Q: What is the target, and where does the binder sit on it?

A: It is DolP, an outer membrane lipoprotein of Escherichia coli. The site is mostly helical, bordered by strand and loop residues, and the design is a 64-residue minibinder. All structures and binding outcomes here come from modelling the pair together, not from measurement.

Q: The target sequence is: CVAAAVVGTAAVGTKAATDPRSVGTQVDDGTLEVRVNSALSKDEQIKKEARINVTAYQGKVLLVGQSPNAELSARAKQIAMGVDGANEVYNEIRQGQPIGLGEASNDTWITTKVRSQLLTSDLVKSSNVKVTTENGEVFLMGLVTEREAKAAADIASRVSGVKRVTTAFTFIK

The starting binder is: SLLEFFKKFGSKREAVEFTMKMAETMYRMIKENGEDEEELKEAERMIDRMFDEIEALEEEEEQQ

A model of the two together, with the target as the first chain:
């Protein structure tokens, strides 16, 4: 079985990304996801035509899913960037039609397999790695060392069904 | 107790394997019953919490 490609992604920073006080605010992740989702839901075209899943971790916002056109995807990113507490936004929305329940179920299973492999490994604390899978692409976020990031990405890349691994870690020393 | 949880499964590996089998069954049932994606998300969150608990319990035991 061929291991999936691993790539890093670049975030678009917000003004808050340079504010040390906004880094590491763990309590705000849940409300950040809700606030971004709420902001996106106010755009009727996004609500009607796109599939966007939001994951937040320590002020970083990951947008994944599908949009029929690039203008709608760019608008989703701009909306997320305007939400208080969104320090960095990773726009990984793909051009295409929203996937259905079958594909979503496969994605969920892939996430669970990746989580289980991280947990049974001694190379990284699994709870420090946030795993999101969309249409066979695995996205990894978290606050980890570079060695831990490489281990997590390598582990995820070997899980069956994974087409690609994209990393958006914050590195600690 | 935390030790009784581990003794029920015998090890972290066995607890993880049990959780994986439960997840597979839950996701398959949701897919086959035509449930909506929100049910998938709820099931995934439950499974994630179980994984986090397994890891936390192991760490607590190791510190004792």
């Amino acid at each position: 079985c061929v291991a999936a490609a691993v790539v890093g992604t670049a975030a678009v920073g917000t003004k808050a990304a340079t504010d040390p006080r906004s880094v590491g605010t763990q309590v705000d992740d849940g409300t950040l996801e809700v606030r971004v989702n709420s902001a996106l839901s106010k755009d009727e075209q996004i609500k009607k035509e796109a599939r966007i899943n939001v994951t937040a971790y320590q002020g970083k916002v990951l947008l994944v899913g599908q949009s029929p056109n690039a203008e709608l995807s760019a608008r989703a990113k701009q909306i997320a960037m305007g939400v208080d507490g969104a320090n960095e936004v990773y726009n990984e929305i793909r051009q295409g039609q929203p996937i259905g329940l079958g594909e979503a179920s496969n994605d969920t299973w892939i996430t669970t397999k990746v989580r289980s492999q991280l947990l049974t490994s001694d190379l990284v604390k699994s709870s420090n790695v946030k795993v999101t899978t969309e249409n066979g692409e695995v996205f990894l976020m978290g606050l980890v060392t570079e060695r831990e990031a490489k281990a997590a990405a390598d582990i995820a890349s070997r899980v069956s069904g994974v087409k690609r691994v994209t990393t958006a870690f914050t590195f600690i020393k | 107790s935390l030790l009784e949880f581990f003794k029920k499964f015998g090890s972290k590996r066995e607890a993880v394997e049990f959780t994986m089998k439960m997840a597979e069954t839950m996701y398959r049932m949701i897919k086959e019953n035509g449930e909506d994606e929100e049910e998938l998300k709820e099931a995934e969150r439950m499974i994630d919490r179980m994984f986090d608990e397994i890891e936390a319990l192991e760490e607590e035991e190791e510190q004792q």

How do they meet?

A: The binder's second helix lays V16, M20 and Y27 along the target from T108 to T120. From its third helix, L40 meets target L101, F51 meets target T112, R115, S116 and L119, and E55 hydrogen-bonds to target S126 and S127. Salt bridges join binder E37 to target R51, binder D48 and D52 to target R115, and binder E59 to target K125.

Q: Each variant is made from, and compared with, the best binder so far, the incumbent. What comes of M to L at position 20, Y to F at position 27 and E to Q at position 44?

A: Together they are predicted to boost binding slightly, and this variant becomes the incumbent. Binder L20 keeps methionine's contacts except target K113. Binder F27 lacks the hydroxyl that bonds to target T112, but its backbone bonds to target S105, and binder Q44 takes up a hydrogen bond to T112. No single replacement can be credited.

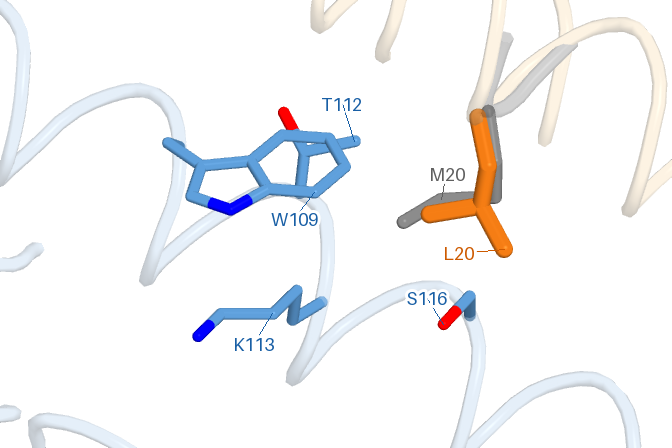
M to L at position 20, with the old side chain gray, the new one orange, and target W109, T112, K113 and S116 blue. Only one of the repeated predictions is pictured each time, with dashes for its possible hydrogen bonds; some don't hold up in repeat predictions, and the text doesn't count them.

Q: What about R to S at position 28 and I to V at position 47?

A: Predicted binding is about the same, so the incumbent stays. Position 28 has no lasting target contact either way, and valine, also hydrophobic, meets target T112 as isoleucine does.

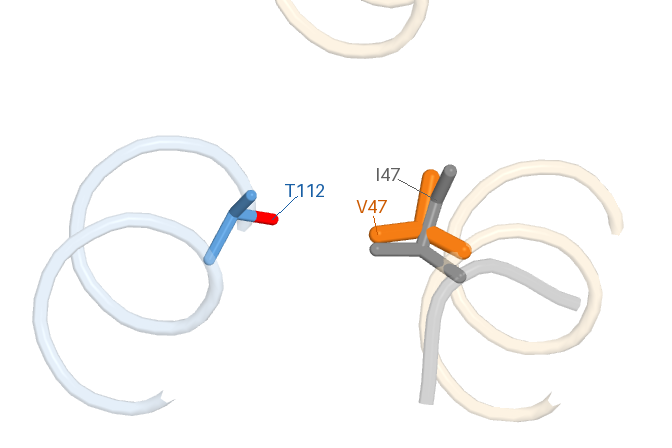
I to V at position 47, beside target T112.

Q: And F to Y at position 27 with E to F at position 37?

A: That is a slightly poorer predicted binder. Binder F37 trades the salt bridge to target R51 for contact with target G100 and L101, while position 27 loses its backbone bond to target S105. The new packing may not quite repay the polar losses.

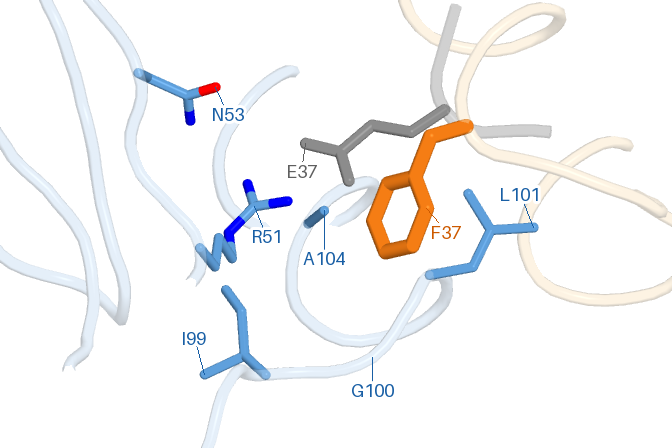
E to F at position 37, near target R51, G100, L101 and A104.

Q: How do E to R at position 37 and D to Q at position 52 fare?

A: They are predicted to diminish binding greatly. Binder R37 puts a positive charge beside target R51, and binder Q52 loses the salt bridge to target R115. Turning one attraction into repulsion while removing another probably explains the drop.

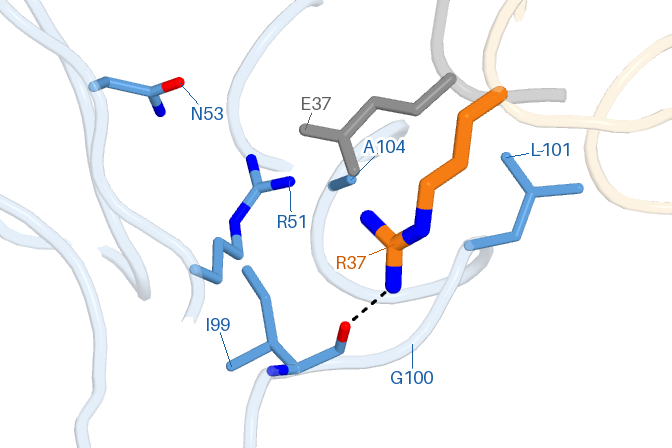
E to R at position 37, near target R51, I99 and G100.

Q: What of E to W at position 35 and I to Q at position 47?

A: The variant is a far poorer predicted binder. Position 35 only grazes target L101 before and after, and position 47 still meets target T112. These contacts explain little, though polar glutamine may sit badly in isoleucine's hydrophobic place.

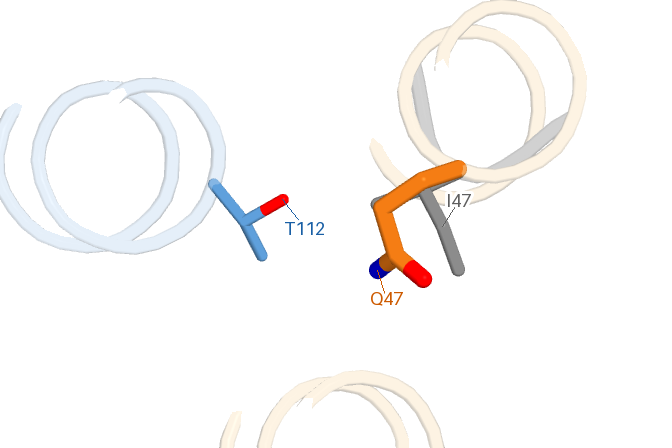
I to Q at position 47, beside target T112.

Q: Suppose we take E to L at position 37 and Q to L at position 44?

A: This pair is predicted to diminish binding. Binder L37 touches target L101 but cannot pair with target R51. Binder L44 stays against target T108 and T111 but cannot hydrogen-bond to T112. Hydrophobic contact seems an inadequate substitute here.

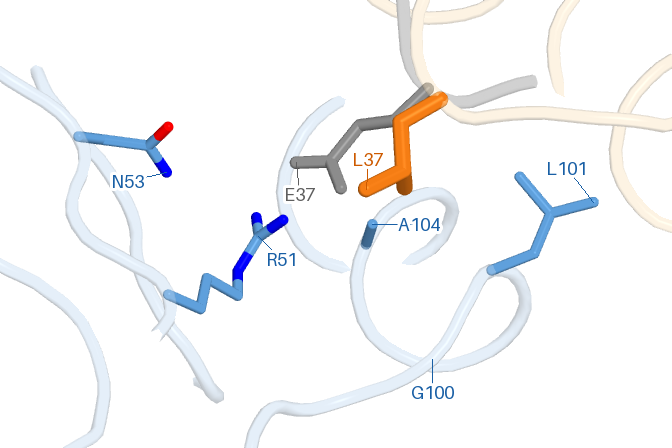
E to L at position 37, near target R51, L101 and A104.

Q: What happens with F to N at position 27, E to S at position 37, K to M at position 41 and D to N at position 52?

A: They give a poorer predicted binder. Binder N27 hydrogen-bonds to target S105 and N106, but the links to target R51 and N53 vanish, and binder N52 offers target R115 only a hydrogen bond in place of a salt bridge. Any of these losses could contribute.

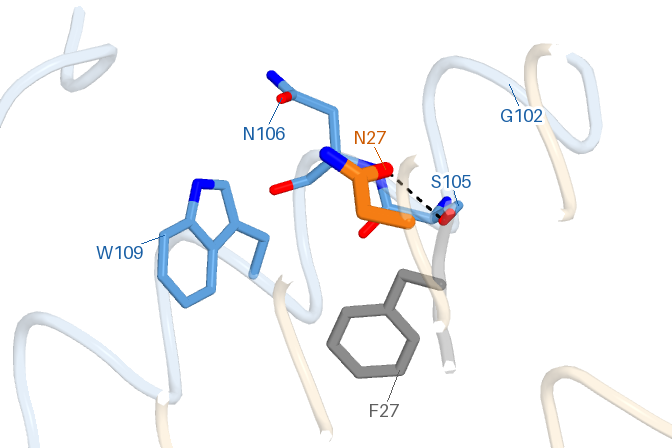
F to N at position 27, near target S105, N106 and W109, with the old binder overlaid on the new pose.

Q: And E to R at position 24, F to Y at position 27, E to F at position 37 and Q to E at position 44?

A: Predicted binding hardly changes, and the incumbent stands. Positions 24 and 27 still meet target W109, binder F37 again exchanges target R51 for G100 and L101, and position 44 hydrogen-bonds to target T108 instead of T112. Small gains and losses may cancel.

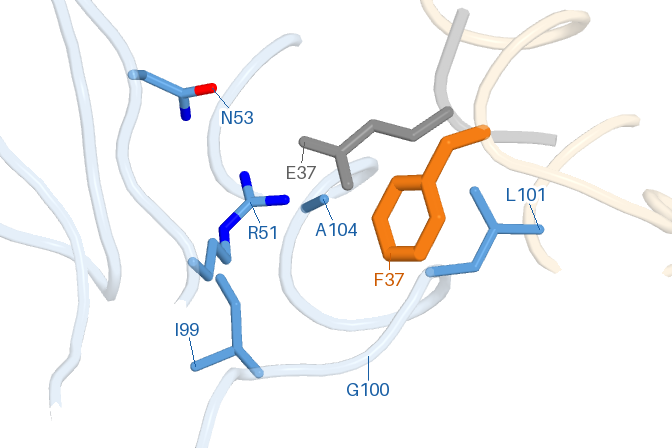
E to F at position 37, with target R51, G100, L101 and A104.

Q: What about A to E at position 23 and F to Q at position 27?

A: These are predicted to diminish binding sharply. Both new side chains hydrogen-bond to target T108, yet the binder shifts, its V16 leaving target L119 and T120 and its L20 leaving target W109. Crowding a charge into alanine's space while removing an aromatic ring may disrupt the fit.

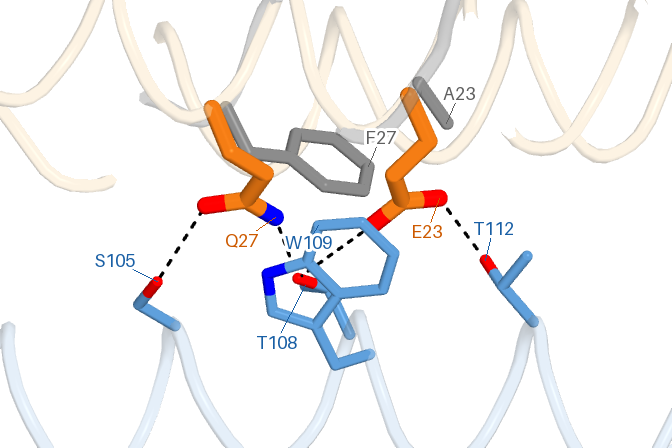
F to Q at position 27 and A to E at position 23, near target S105, T108, W109 and T112, with the old binder overlaid on the new pose.

Q: How about L to Q at position 20, Q to S at position 44 and E to L at position 55?

A: The result is a poorer predicted binder. Binder Q20 hydrogen-bonds to target S116 but leaves T112, and the short binder S44 scarcely reaches target T108. Binder L55 cannot make glutamate's hydrogen bonds to target S126 and S127. The cost may be spread along the interface.

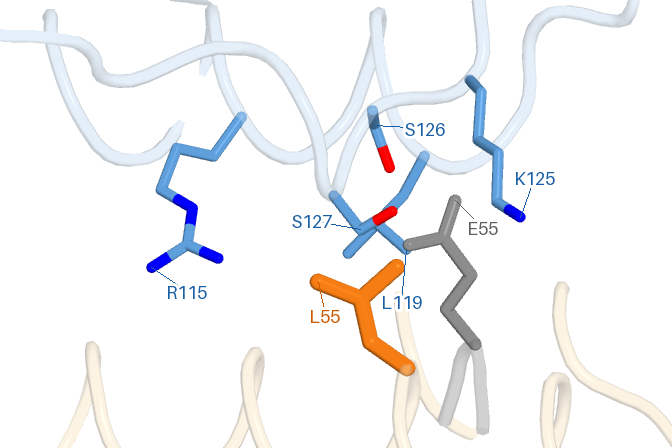
E to L at position 55, near target L119, K125, S126 and S127.

Q: What follows from G to M at position 34, L to V at position 40 and I to N at position 47?

A: A far poorer predicted binder. Position 34 stays peripheral, while binder V40 only skims target L101, A104, S105 and T108, which leucine rests against. Binder N47 gains a hydrogen bond to target T112, but lost packing and polarity at position 47 plausibly outweigh it.

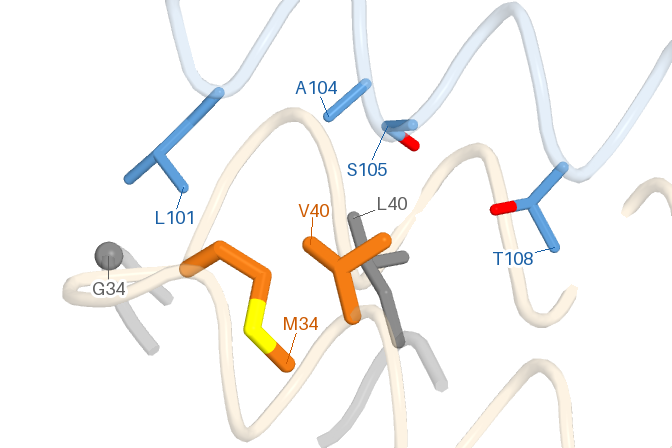
L to V at position 40 and G to M at position 34, near target L101, A104, S105 and T108.

Q: And F to T at position 27, D to R at position 36, F to L at position 51 and E to H at position 55?

A: Predicted binding is roughly level, so none is kept. Binder T27 still meets target T108 and W109, and position 36 remains marginal. Binder L51 retains only target R115, and binder H55 bonds to target S127 but not S126. The contacts do not explain why these losses are tolerated.

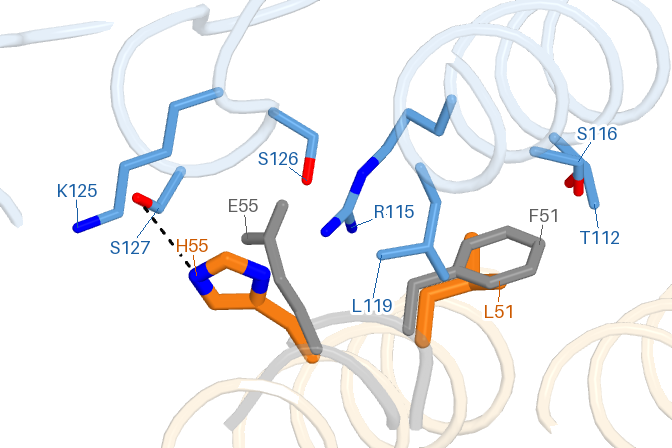
E to H at position 55 and F to L at position 51, near target R115, L119, S126 and S127.

Q: What do E to R at position 24 and E to R at position 61 do?

A: They are predicted to boost binding, giving a new incumbent. Position 24 touches target W109 before and after, and position 61 has no stable partner, so the contacts offer no clear cause. Arginine may suit the tryptophan ring through a cation–pi interaction, or reducing the binder's negative charge may help.

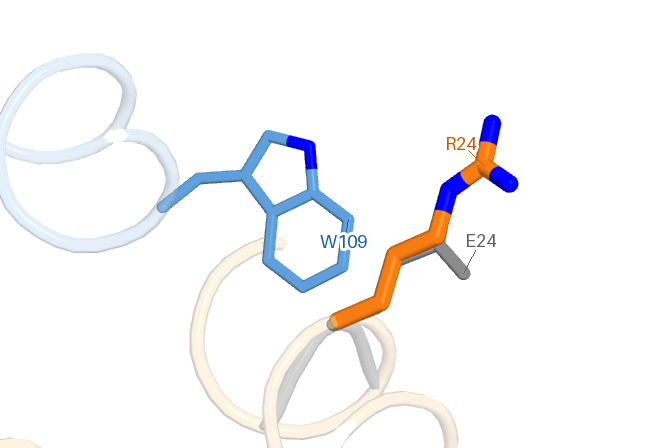
E to R at position 24, beside target W109.

Q: What about E to L at position 35, E to F at position 37, Q to E at position 44 and L to V at position 57?

A: This set is predicted to diminish binding. Binder L35 and F37 both meet target L101, and position 57 stays off the interface. The salt bridge to target R51 goes, as do position 44's contacts with target T111 and T112, perhaps costing more than the new packing returns.

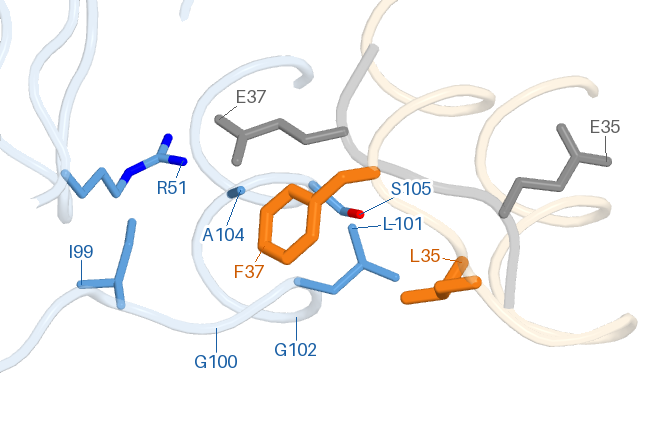
E to F at position 37 and E to L at position 35, near target R51, G100 and L101.

Q: And R to S at position 28, D to S at position 36, I to V at position 54 and L to V at position 57?

A: This slightly better predicted binder becomes the incumbent. Binder V54 keeps isoleucine's contact with target L119, position 36 still only brushes target L101, and the other two have no lasting contact. The interface leaves the gain unexplained.

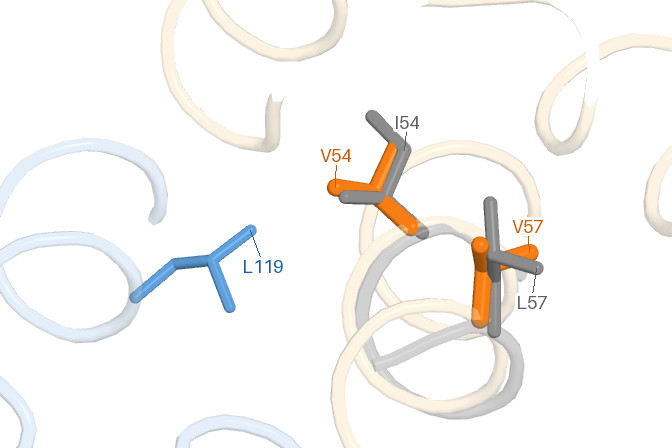
I to V at position 54 and L to V at position 57, with target L119.

Q: How does it go with R to E at position 24, F to Y at position 27, K to A at position 31 and Q to E at position 44?

A: They are predicted to diminish binding. Binder Y27 regains its hydrogen bond to target T112, but binder A31 loses lysine's packing against target G102 and S105, and binder E44 leaves target T111. Returning glutamate to the side of target W109 may also cost something.

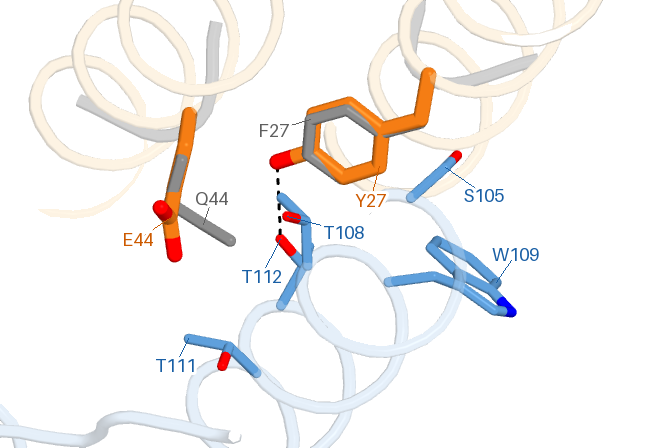
F to Y at position 27 and Q to E at position 44, near target T108, W109, T111 and T112.

Q: What of E to Y at position 37 and I to V at position 47?

A: Predicted binding is about unchanged, and the incumbent remains. Binder Y37 loses the salt bridge but lies against target R51, G100, L101 and A104 and hydrogen-bonds to the backbone of target I99, which may compensate. Binder V47 meets target T112, which the incumbent's isoleucine only grazes.

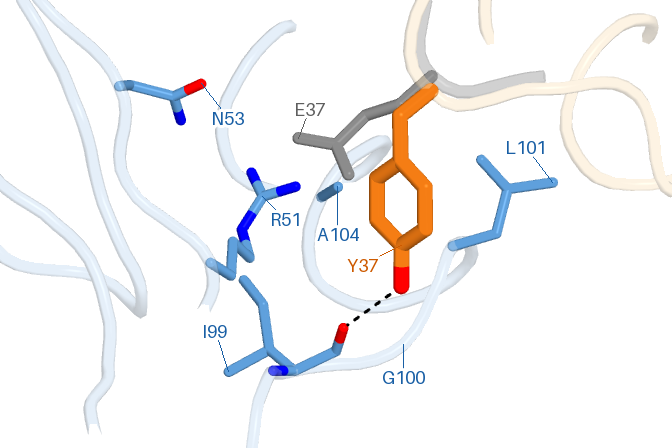
E to Y at position 37, near target R51, I99, G100, L101 and A104.

Q: And E to Y at position 37 and I to V at position 47, plus E to T at position 39?

A: Again predicted binding is level with the incumbent, which stays. Binder Y37 replaces the salt bridge with packing and bonds to the backbone of target I99 and L101. Position 39 has no steady partner either way, consistent with its replacement adding little.

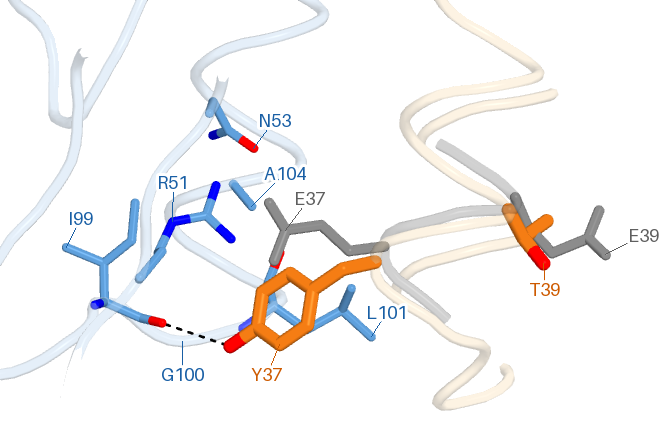
E to Y at position 37 and E to T at position 39, with target R51, I99 and L101.

Q: What about G to P at position 10, T to A at position 25, E to L at position 35 and E to F at position 37?

A: They are predicted to diminish binding slightly. The first three positions have little or no target contact. Binder F37 covers the same patch as tyrosine, but offers neither its hydroxyl nor glutamate's charge, which may account for the dip.

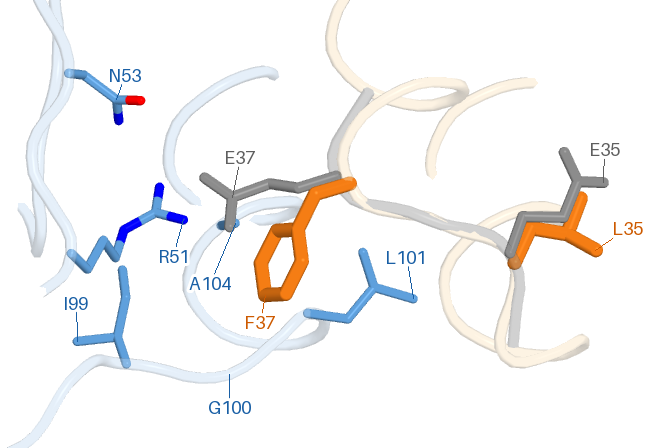
E to F at position 37 and E to L at position 35, near target R51, G100, L101 and A104.

Q: Which design is best overall?

A: The incumbent, a far better predicted binder than the start, with a confidently modelled interface. It carries L20, R24, F27, S28, S36, Q44, V54, V57 and R61, and reads: SLLEFFKKFGSKREAVEFTLKMARTMFSMIKENGESEEELKEAQRMIDRMFDEVEAVEEEREQQ

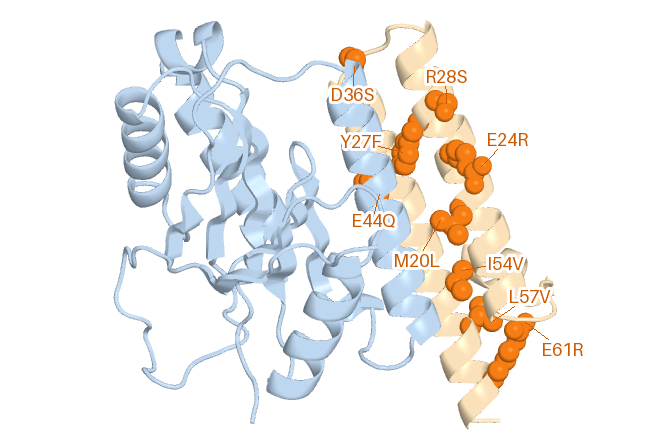
The final complex, with the target pale blue, the binder pale orange and side chains that differ from the start as orange spheres.

Q: So what does this target want from a binder?

A: The predictions favor a hydrophobic face along the target helix. Binder V16, L20, A23, F27, F51 and V54 cover target T108 to T120, and a full-length leucine at position 40 reaches target L101 and A104. Beside them, they favor binder R24 against target W109 and binder Q44 against target T108 and T111, though neither is tested alone. Positions 27 and 51 accept smaller residues in one combination.

Around that face, they favor complementary charge: binder K12 for target D122, binder D48 and D52 for target R115, and binder E59 for target K125, with a hydrogen-bonding residue at position 55 for target S127. Position 37 suits glutamate opposite target R51, with tyrosine a comparable option.

Judging from combined replacements, the predictions argue against a positive charge at position 37, a neutral residue at 52, a shorter one at 40, a polar one at 47 or a charged one at 23. New hydrogen bonds do not appear to make up for disturbed hydrophobic packing.